# Fitting a nanobody to an XRE family transcriptional regulator

How does a binder cover a surface where greasy side chains, charges of both signs and exposed backbone lie side by side? This site on an XRE family transcriptional regulator from unclassified Caudoviricetes spreads all three across helices and loops. Every structure and binding effect described here is computed, and none is an experimental measurement.

Target sequence: MKLMSVGELLKDGYLEPSGMSLNELASKLEVSPSSLSRVITGKSVLTVEMAIKLESVWPRKAYTWLHHQLKHQLQEVGYYD

Starting nanobody: QVKLEESGGGLVQAGRSLRLSCAASEHLFSFLSMGWFRQAPGKERESVAVIDIPLDSPSYADSVKGRFTISRDNAKKTLYLQMNSLKPEDTAVYYCAALGLYPGSKWSWGQGTQVTVSS

Modelled complex:
């Protein structure tokens, strides 16, 4: 069964329920809206730096974001059944 | 369809403790995350405590750190919130919530349980 991407998790699990716009979140993270948009759409990976910045917005720990991303990346290349 | 049912709320004096329970309709391993959220009158709903299920990793809002503990009993499909040293500002409706692992998953929410802390 296919996992959601880390971008989908961020968008659907956190951003949309919070009611914040992408621009508001980008401002809180001190990143450009385009950088954040690329992570949400899967065009860029979630970096360690950005995962740490997410702790300033939500209590979810950085390593849980990165762990989920790793599992999804491995699934995408067929590592898991 | 995920069902979540909170219990354990009530009226309690400041400084006392209360434990909330949340019974889930599925094994907890079906979820990416579970947590407790709260909403006081006239305020936005806020995260109180969340746990990453795969890593068994809890996180807490600053306002409750050291006083609240999130835990679970997988056999009973139940999430707990132990609330110690309660303050009047902890007064709110507390919601259990769970987020699935798969695309299209949304947070599922319980109906909420009222916690009222009197001074």
């Amino acid at each position: 069964m296919k996992l959601m991407s880390v971008g989908e998790l961020l968008k659907d699990g956190y951003l949309e329920p919070s009611g914040m716009s992408l621009n508001e979140l980008a401002s809180k993270l001190e990143v450009s809206p385009s950088s954040l948009s690329r992570v949400i759409t899967g065009k860029s990976v979630l970096t360690v730096e950005m995962a740490i910045k997410l702790e300033s917005v939500w209590p979810r720990k950085a390593y849980t974001w990165l762990h989920h991303q790793l599992k999804h990346q491995l699934q995408e290349v067929g590592y898991y059944d | 369809q995920v069902k979540l049912e909170e219990s354990g709320g009530g009226l309690v004096q400041a400084g006392r403790s209360l434990r909330l329970s949340c019974a889930a309709s599925e094994h907890l391993f079906s979820f990416l995350s579970m947590g407790w959220f709260r909403q006081a009158p006239g305020k936005e709903r806020e995260s109180v405590a969340v746990i990453d299920i795969p890593l068994d990793s809890p996180s807490y809002a600053d306002s409750v750190k050291g006083r609240f503990t999130i835990s679970r009993d997988n056999a009973k499909k139940t999430l707990y919130l132990q609330m110690n040293s309660l303050k009047p500002e902890d007064t709110a409706v507390y919601y259990c919530a769970a987020l699935g692992l798969y695309p299209g998953s949304k947070w599922s929410w319980g109906q909420g349980t009222q916690v009222t802390v009197s001074s």

Numbering is sequential along each chain and follows no antibody scheme. All mutations are in the binder, whose recognition loops are CDR1, CDR2 and CDR3.

At the start, L32 in CDR1 rests against target L9 and H68. CDR2 meets the target's P59 to K61 loop and the helix bearing Y63, T64 and H67. CDR3 follows the target's N-terminus and also reaches its G13.

## The charged contacts of CDR3 and CDR2

Once P to R at position 103 is introduced in CDR3, the nanobody is predicted to bind far more tightly. Proline lay against target L3 and M4. Arginine instead forms a salt bridge with target E8 and a backbone-to-backbone hydrogen bond with target K2, while binder L99 gains contact with target M4. Arginine offers both a charge and the backbone NH that proline lacks, and either may help. This candidate becomes the current lead, the parent of each new candidate until it is replaced.

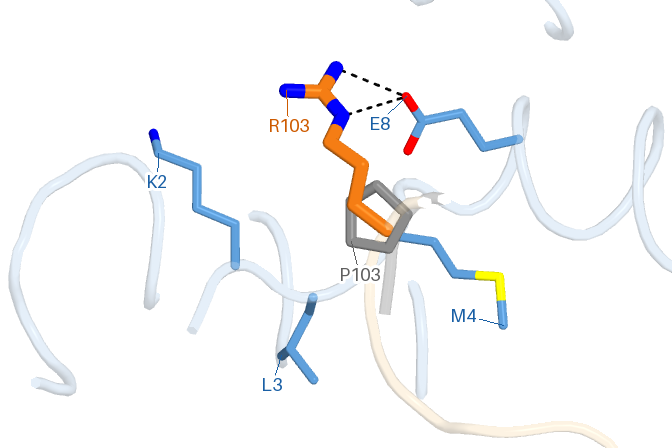
P to R at position 103, with the old side chain gray, the new one orange, and target K2, L3, M4 and E8 blue. Only one of the repeated predictions is pictured each time, with dashes for its possible hydrogen bonds; only those that persist from model to model count as bonds in the text.

With D to E at position 52 in CDR2, binding is expected to decrease relative to the current lead. Aspartate forms a salt bridge with target R60 and touches target T64. Glutamate touches both but loses the bridge, perhaps because its extra methylene misplaces the charge in this setting.

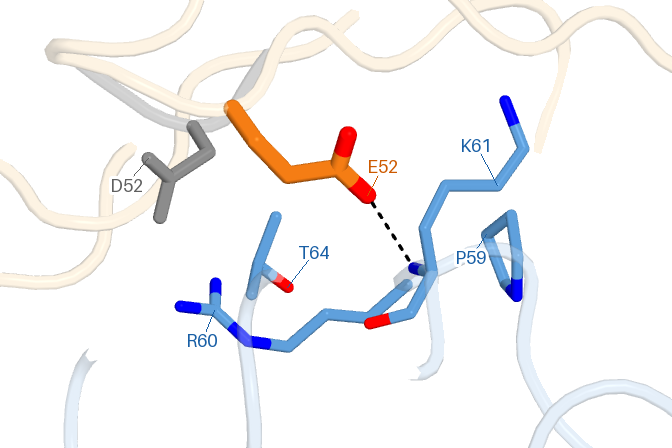
D to E at position 52, near target P59, R60, K61 and T64.

When CDR3 carries L to N at position 99, R to K at 103 and W to I at 107, the binder's predicted hold loosens greatly. In the lead, these residues touch target M4, pair with target E8 and hydrogen-bond to the target G13 backbone, respectively. The candidate has no reliably modelled binding arrangement, and the mutations' effects cannot be separated.

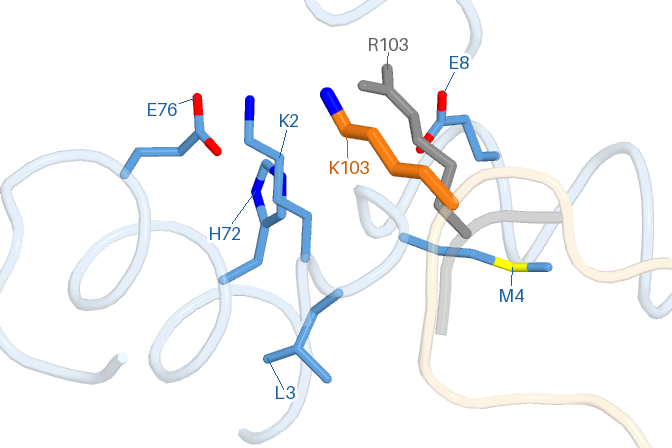
R to K at position 103, near target K2, L3, M4 and E8.

The predicted effect of D to S at position 52 is a large reduction in target engagement. Serine hydrogen-bonds to target R60 and T64, but the salt bridge is gone, and binder L55 slips off target T64. A neutral hydroxyl seems a poor substitute for a charge pair.

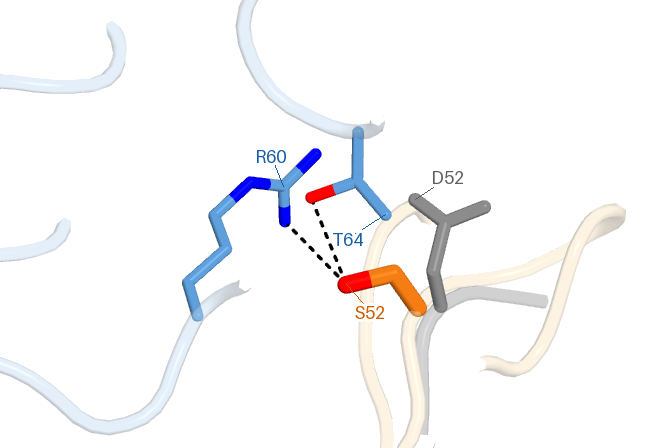
D to S at position 52, beside target R60 and T64.

## Packing along the target's N-terminus and helices

Once L to R at position 99, L to F at 101 and Y to G at 102 are introduced, the nanobody becomes a much weaker binder in the prediction. The original CDR3 residues cover target M1 through M4. The candidate cannot be placed with confidence, though adding a charge and deleting a ring could plausibly spoil that packing.

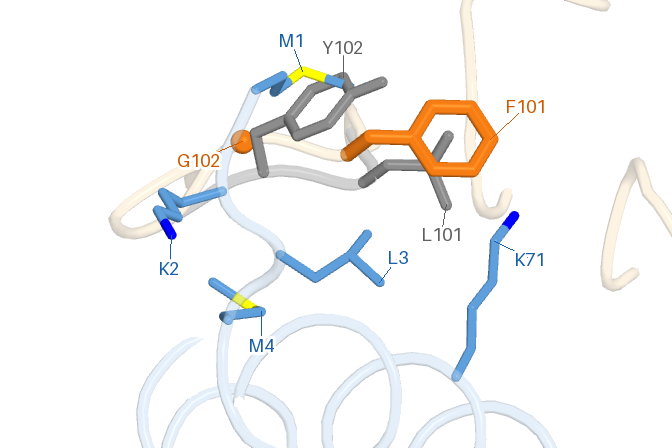
L to F at position 101 and Y to G at 102, with target M1 through M4 and K71.

For the variant with L to H at position 55, binding is expected to fall far below the current lead's. This CDR2 leucine nestles among target Y63, T64 and H67. No dependable complex emerges with histidine, whose flat, polar ring may suit this helix face poorly.

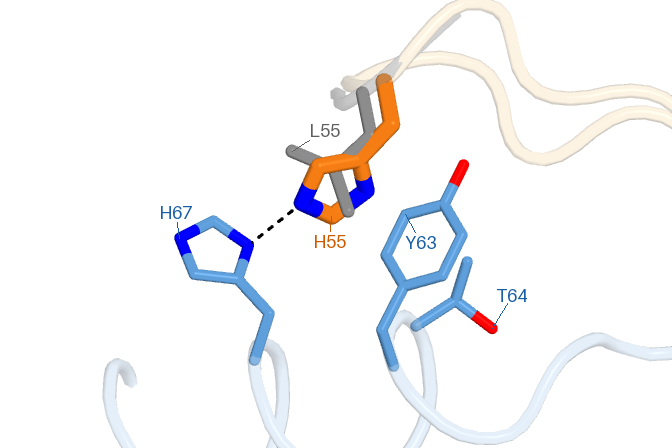
L to H at position 55, facing target Y63, T64 and H67.

Provided D to Q at position 52, Y to V at 102 and W to T at 107 are present, the modelled hold loosens sharply. These mutations remove the charge facing target R60 and the rings lying against the target's N-terminus and G13. Any of these losses could matter, and the new contacts are uncertain.

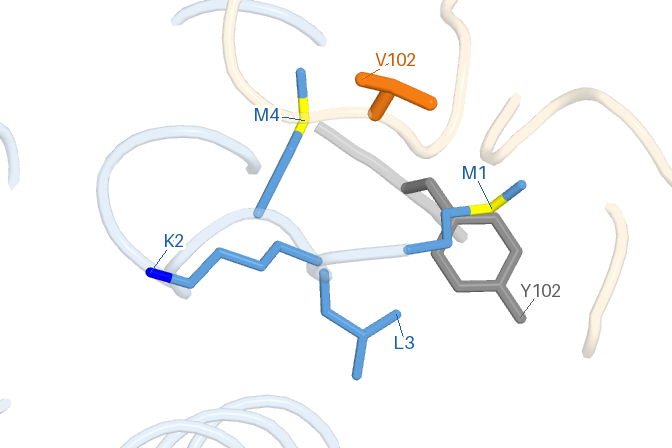
Y to V at position 102, alongside target M1 through M4.

The computed effect of L to H at position 99 is much weaker engagement. Both side chains touch target M4. Elsewhere, binder S33 gains a hydrogen bond to target R60 and binder S59 loses contact with target K61. These shifts do not explain so large a drop, though histidine's polarity may be costly beside methionine.

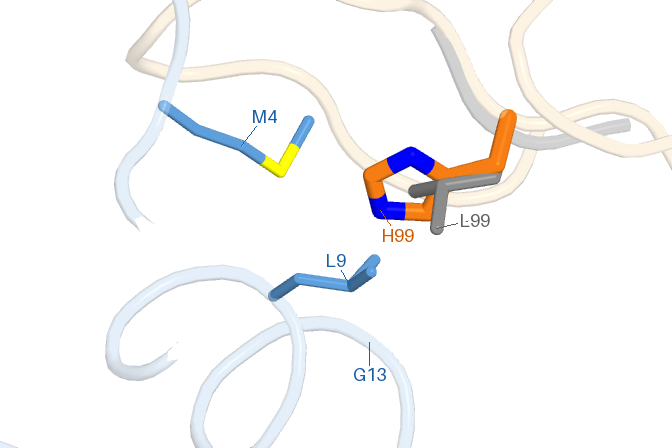
L to H at position 99, near target M4, L9 and G13.

## Around the target's P59 to K61 loop

Once D to T at position 52, P to E at 58 and W to S at 107 are introduced, predicted binding is far weaker. The lead uses these positions for the salt bridge to target R60, a backbone hydrogen bond to target K61 and contact with target G13. Where the candidate sits is unclear, and no single mutation can be blamed.

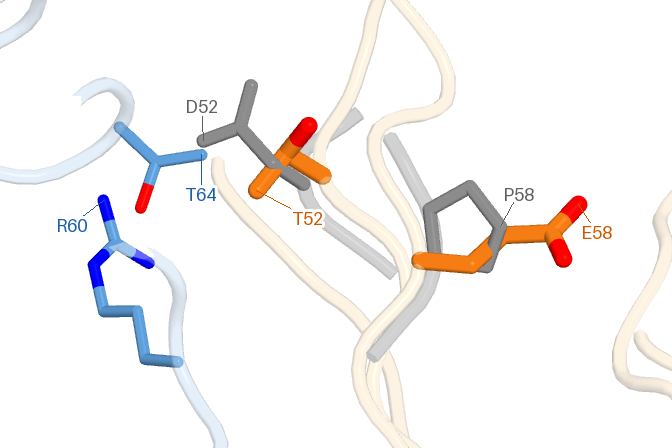
D to T at position 52 and P to E at 58, laid onto the lead's pose beside target R60 and T64.

With S to I at position 59, L to F at 99 and Y to L at 102, binding is expected to decrease steeply. Binder S59 hydrogen-bonds to the backbone of target P59, which an isoleucine side chain cannot do, and the other two positions cover the target's N-terminus. The new geometry is uncertain, but added hydrophobicity evidently guarantees nothing.

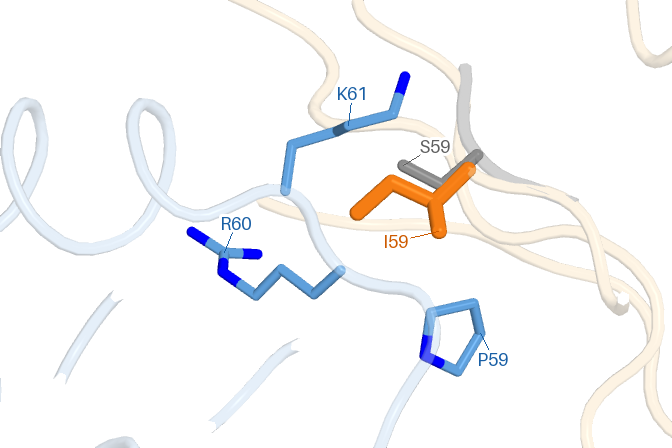
S to I at position 59, laid onto the lead's pose near target P59, R60 and K61.

Provided L to I at position 32 is present in CDR1, the binder's hold is predicted to tighten. Isoleucine keeps the contacts with target L9 and H68 and adds target R60, while binder V50 replaces S47 against target P59. Branching nearer the backbone probably improves the fit while keeping the side chain nonpolar. This candidate becomes the current lead, carrying I32 and R103.

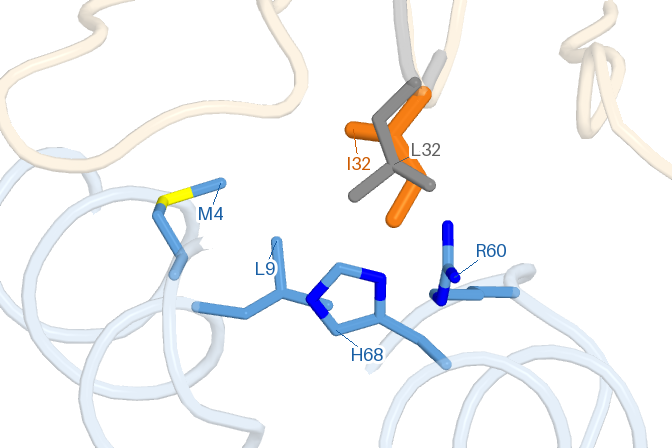
L to I at position 32, among target M4, L9, R60 and H68.

In this new background, the predicted effect of D to S at position 52 is reduced engagement. Serine hydrogen-bonds to target T64 but gives up the pairing with target R60, again suggesting that the salt bridge matters.

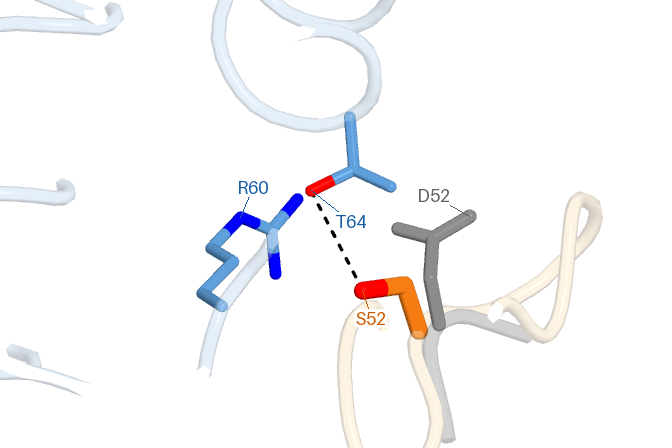
D to S at position 52, with target R60 and T64.

## CDR3 and its neighbouring loops

Once D to A at position 52, L to F at 101 and R to K at 103 are introduced, the nanobody is modelled as a far weaker binder. Alanine cannot pair with target R60, and the other mutations alter the residues facing target L3 and E8. Without a trustworthy structure, it is unknown whether lysine keeps arginine's salt bridge.

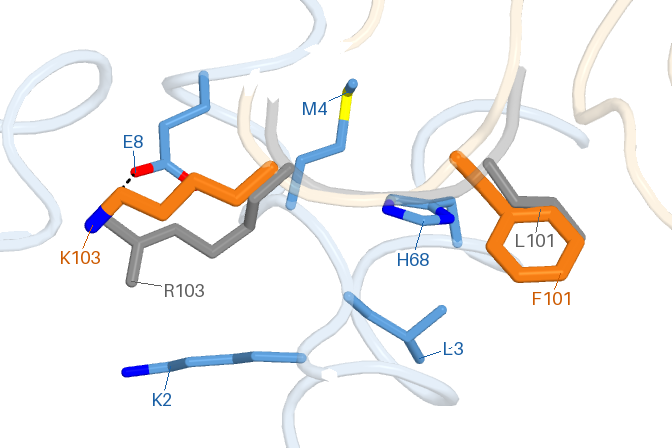
R to K at position 103 and L to F at 101, near target K2, L3, M4 and E8.

For the candidate with P to T at position 58, L to F at 101 and R to P at 103, binding is expected to drop markedly. Binder P58 only grazes target K61 in this lead, whereas L101 and R103 bond to the target's N-terminal backbone. No convincing placement emerges. Restoring proline undoes an earlier gain, making it a likely contributor.

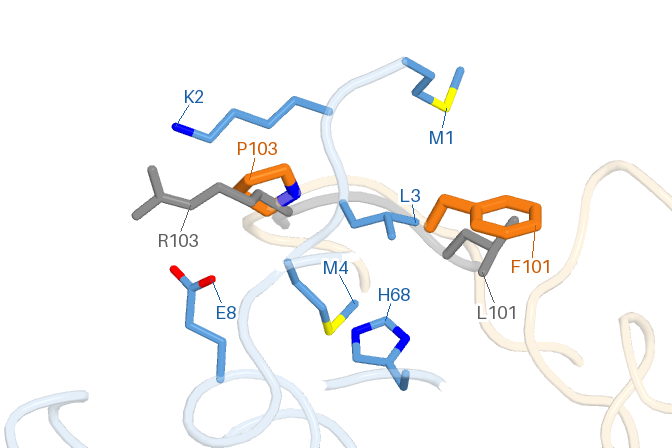
R to P at position 103 and L to F at 101, with target M1 through M4 and E8.

When L to Y at position 55, G to N at 100 and Y to S at 102 are present, the predicted hold loosens greatly. Bulk is added facing target Y63, T64 and H67, and at a glycine that skims target M4, while the ring covering target M1 to L3 disappears. The complex is too uncertain to show which matters.

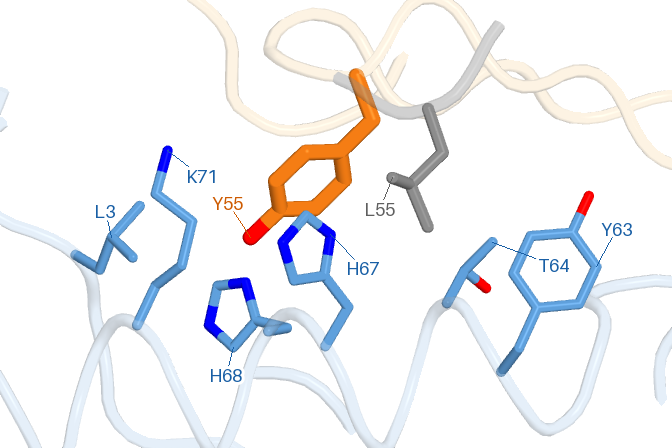
L to Y at position 55, near target Y63, T64, H67 and H68.

The mutation F to L at position 31 leaves computed engagement comparable to the current lead's. Neither side chain at this CDR1 position contacts the target consistently, which fits the result. The lead keeps F31.

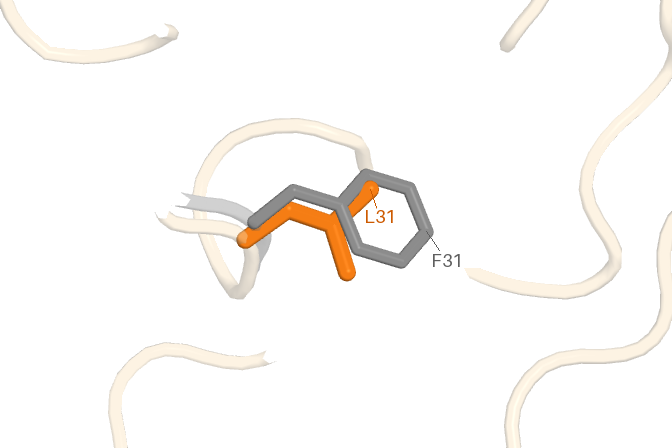
F to L at position 31, with no target residue close enough to draw.

## Across the CDR2 and CDR3 faces

Once L to F at position 55, S to D at 57 and L to F at 101 are introduced, the nanobody is predicted to bind far more weakly. Both phenylalanines retain the leucines' partners. Aspartate keeps serine's hydrogen bond to target Y63 and adds a salt bridge to target K61, while binder Y102 loses contact with target K2. The contacts do not account for the result: a richer set of interactions need not be a better one.

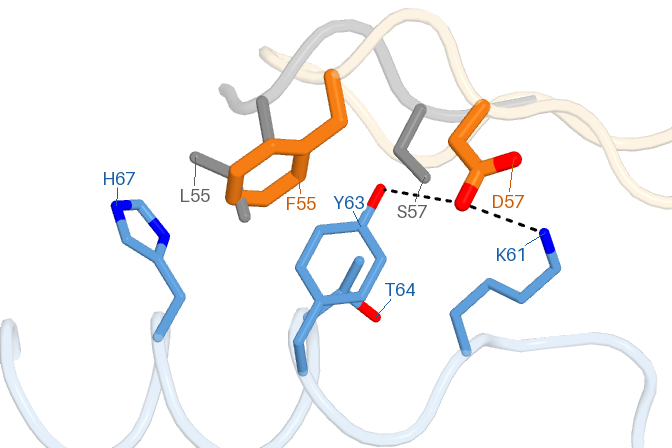
L to F at position 55 and S to D at 57, facing target K61, Y63, T64 and H67.

With D to E at position 52, P to T at 58 and L to K at 101, binding is expected to rise far above the current lead's. Here glutamate does form the salt bridge with target R60, and it touches target T64. Threonine makes no steady contact where proline brushed target K61. Lysine preserves leucine's contact with target L3, presumably through its methylenes, and the backbone bond to target M4, although its charge lies near target K71.

CDR2 contacts also shift: P54 reaches target H67, L55 leaves target T64, and S59 loses its hydrogen bond to target P59. Removing proline may let the loop accommodate glutamate, which was unfavourable alone in an earlier lead, but no mutation can take individual credit. All three are carried into the new lead.

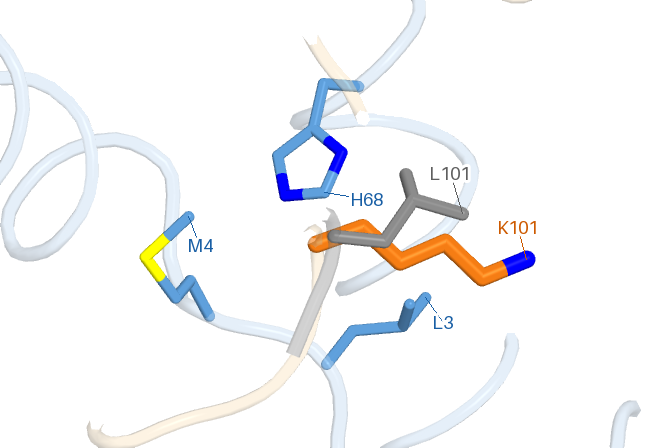
L to K at position 101, beside target L3, M4 and H68.

Provided G to M at position 100 is present in CDR3, the predicted hold stays about level. Like glycine, methionine only skims target M4, so its extra bulk seems to go unused. Binder L99 gains contact with target M4 as binder Y102 loses target K2. The lead keeps G100.

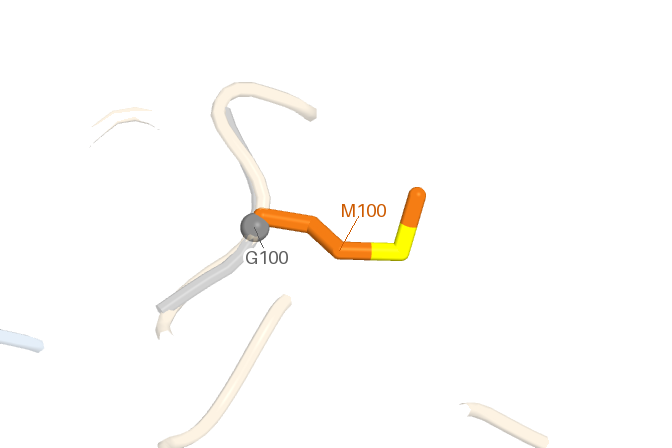
G to M at position 100, with no target residue near enough to show.

## The whole interface

The best design overall combines L to I at position 32, D to E at 52, P to T at 58, L to K at 101 and P to R at 103. Its interface is modelled with confidence, and it is predicted to bind far better than the starting nanobody.

Final sequence: QVKLEESGGGLVQAGRSLRLSCAASEHLFSFISMGWFRQAPGKERESVAVIEIPLDSTSYADSVKGRFTISRDNAKKTLYLQMNSLKPEDTAVYYCAALGKYRGSKWSWGQGTQVTVSS

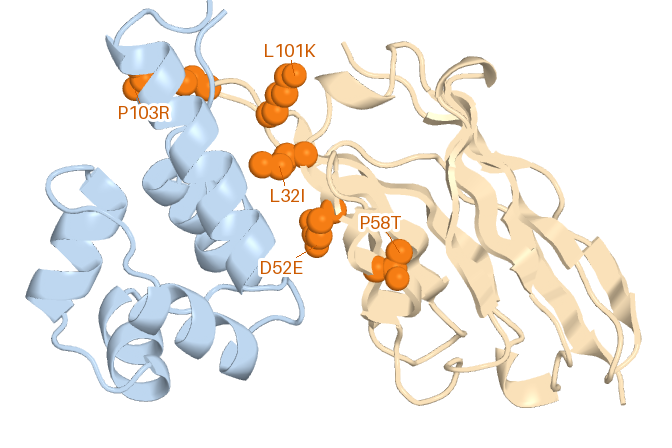
The final complex, with the target pale blue, the binder pale orange and side chains that differ from the start as orange spheres.

The predictions favour a binder that answers the target's charges with well-placed partners: arginine at position 103 for target E8, and an acid at 52 for target R60. Whether aspartate or glutamate serves appears to depend on the surrounding sequence. They also favour aliphatic packing, with isoleucine at 32 against target L9, R60 and H68, leucine at 55 against target Y63 and H67, and leucine over histidine at 99.

Binder positions 101 and 103 pair with the target's N-terminal backbone, and lysine is accommodated at 101. The best design also retains Y102 over that terminus, S57 bonded to target Y63 and W107 bonded to target G13, although none of these three is tested alone.

The predictions argue against a neutral residue at 52 and histidine at 55 or 99. Less directly, since the evidence comes from combined mutations, they discourage putting larger aromatic side chains at 55, 99 or 101 and stripping the rings from 102 and 107.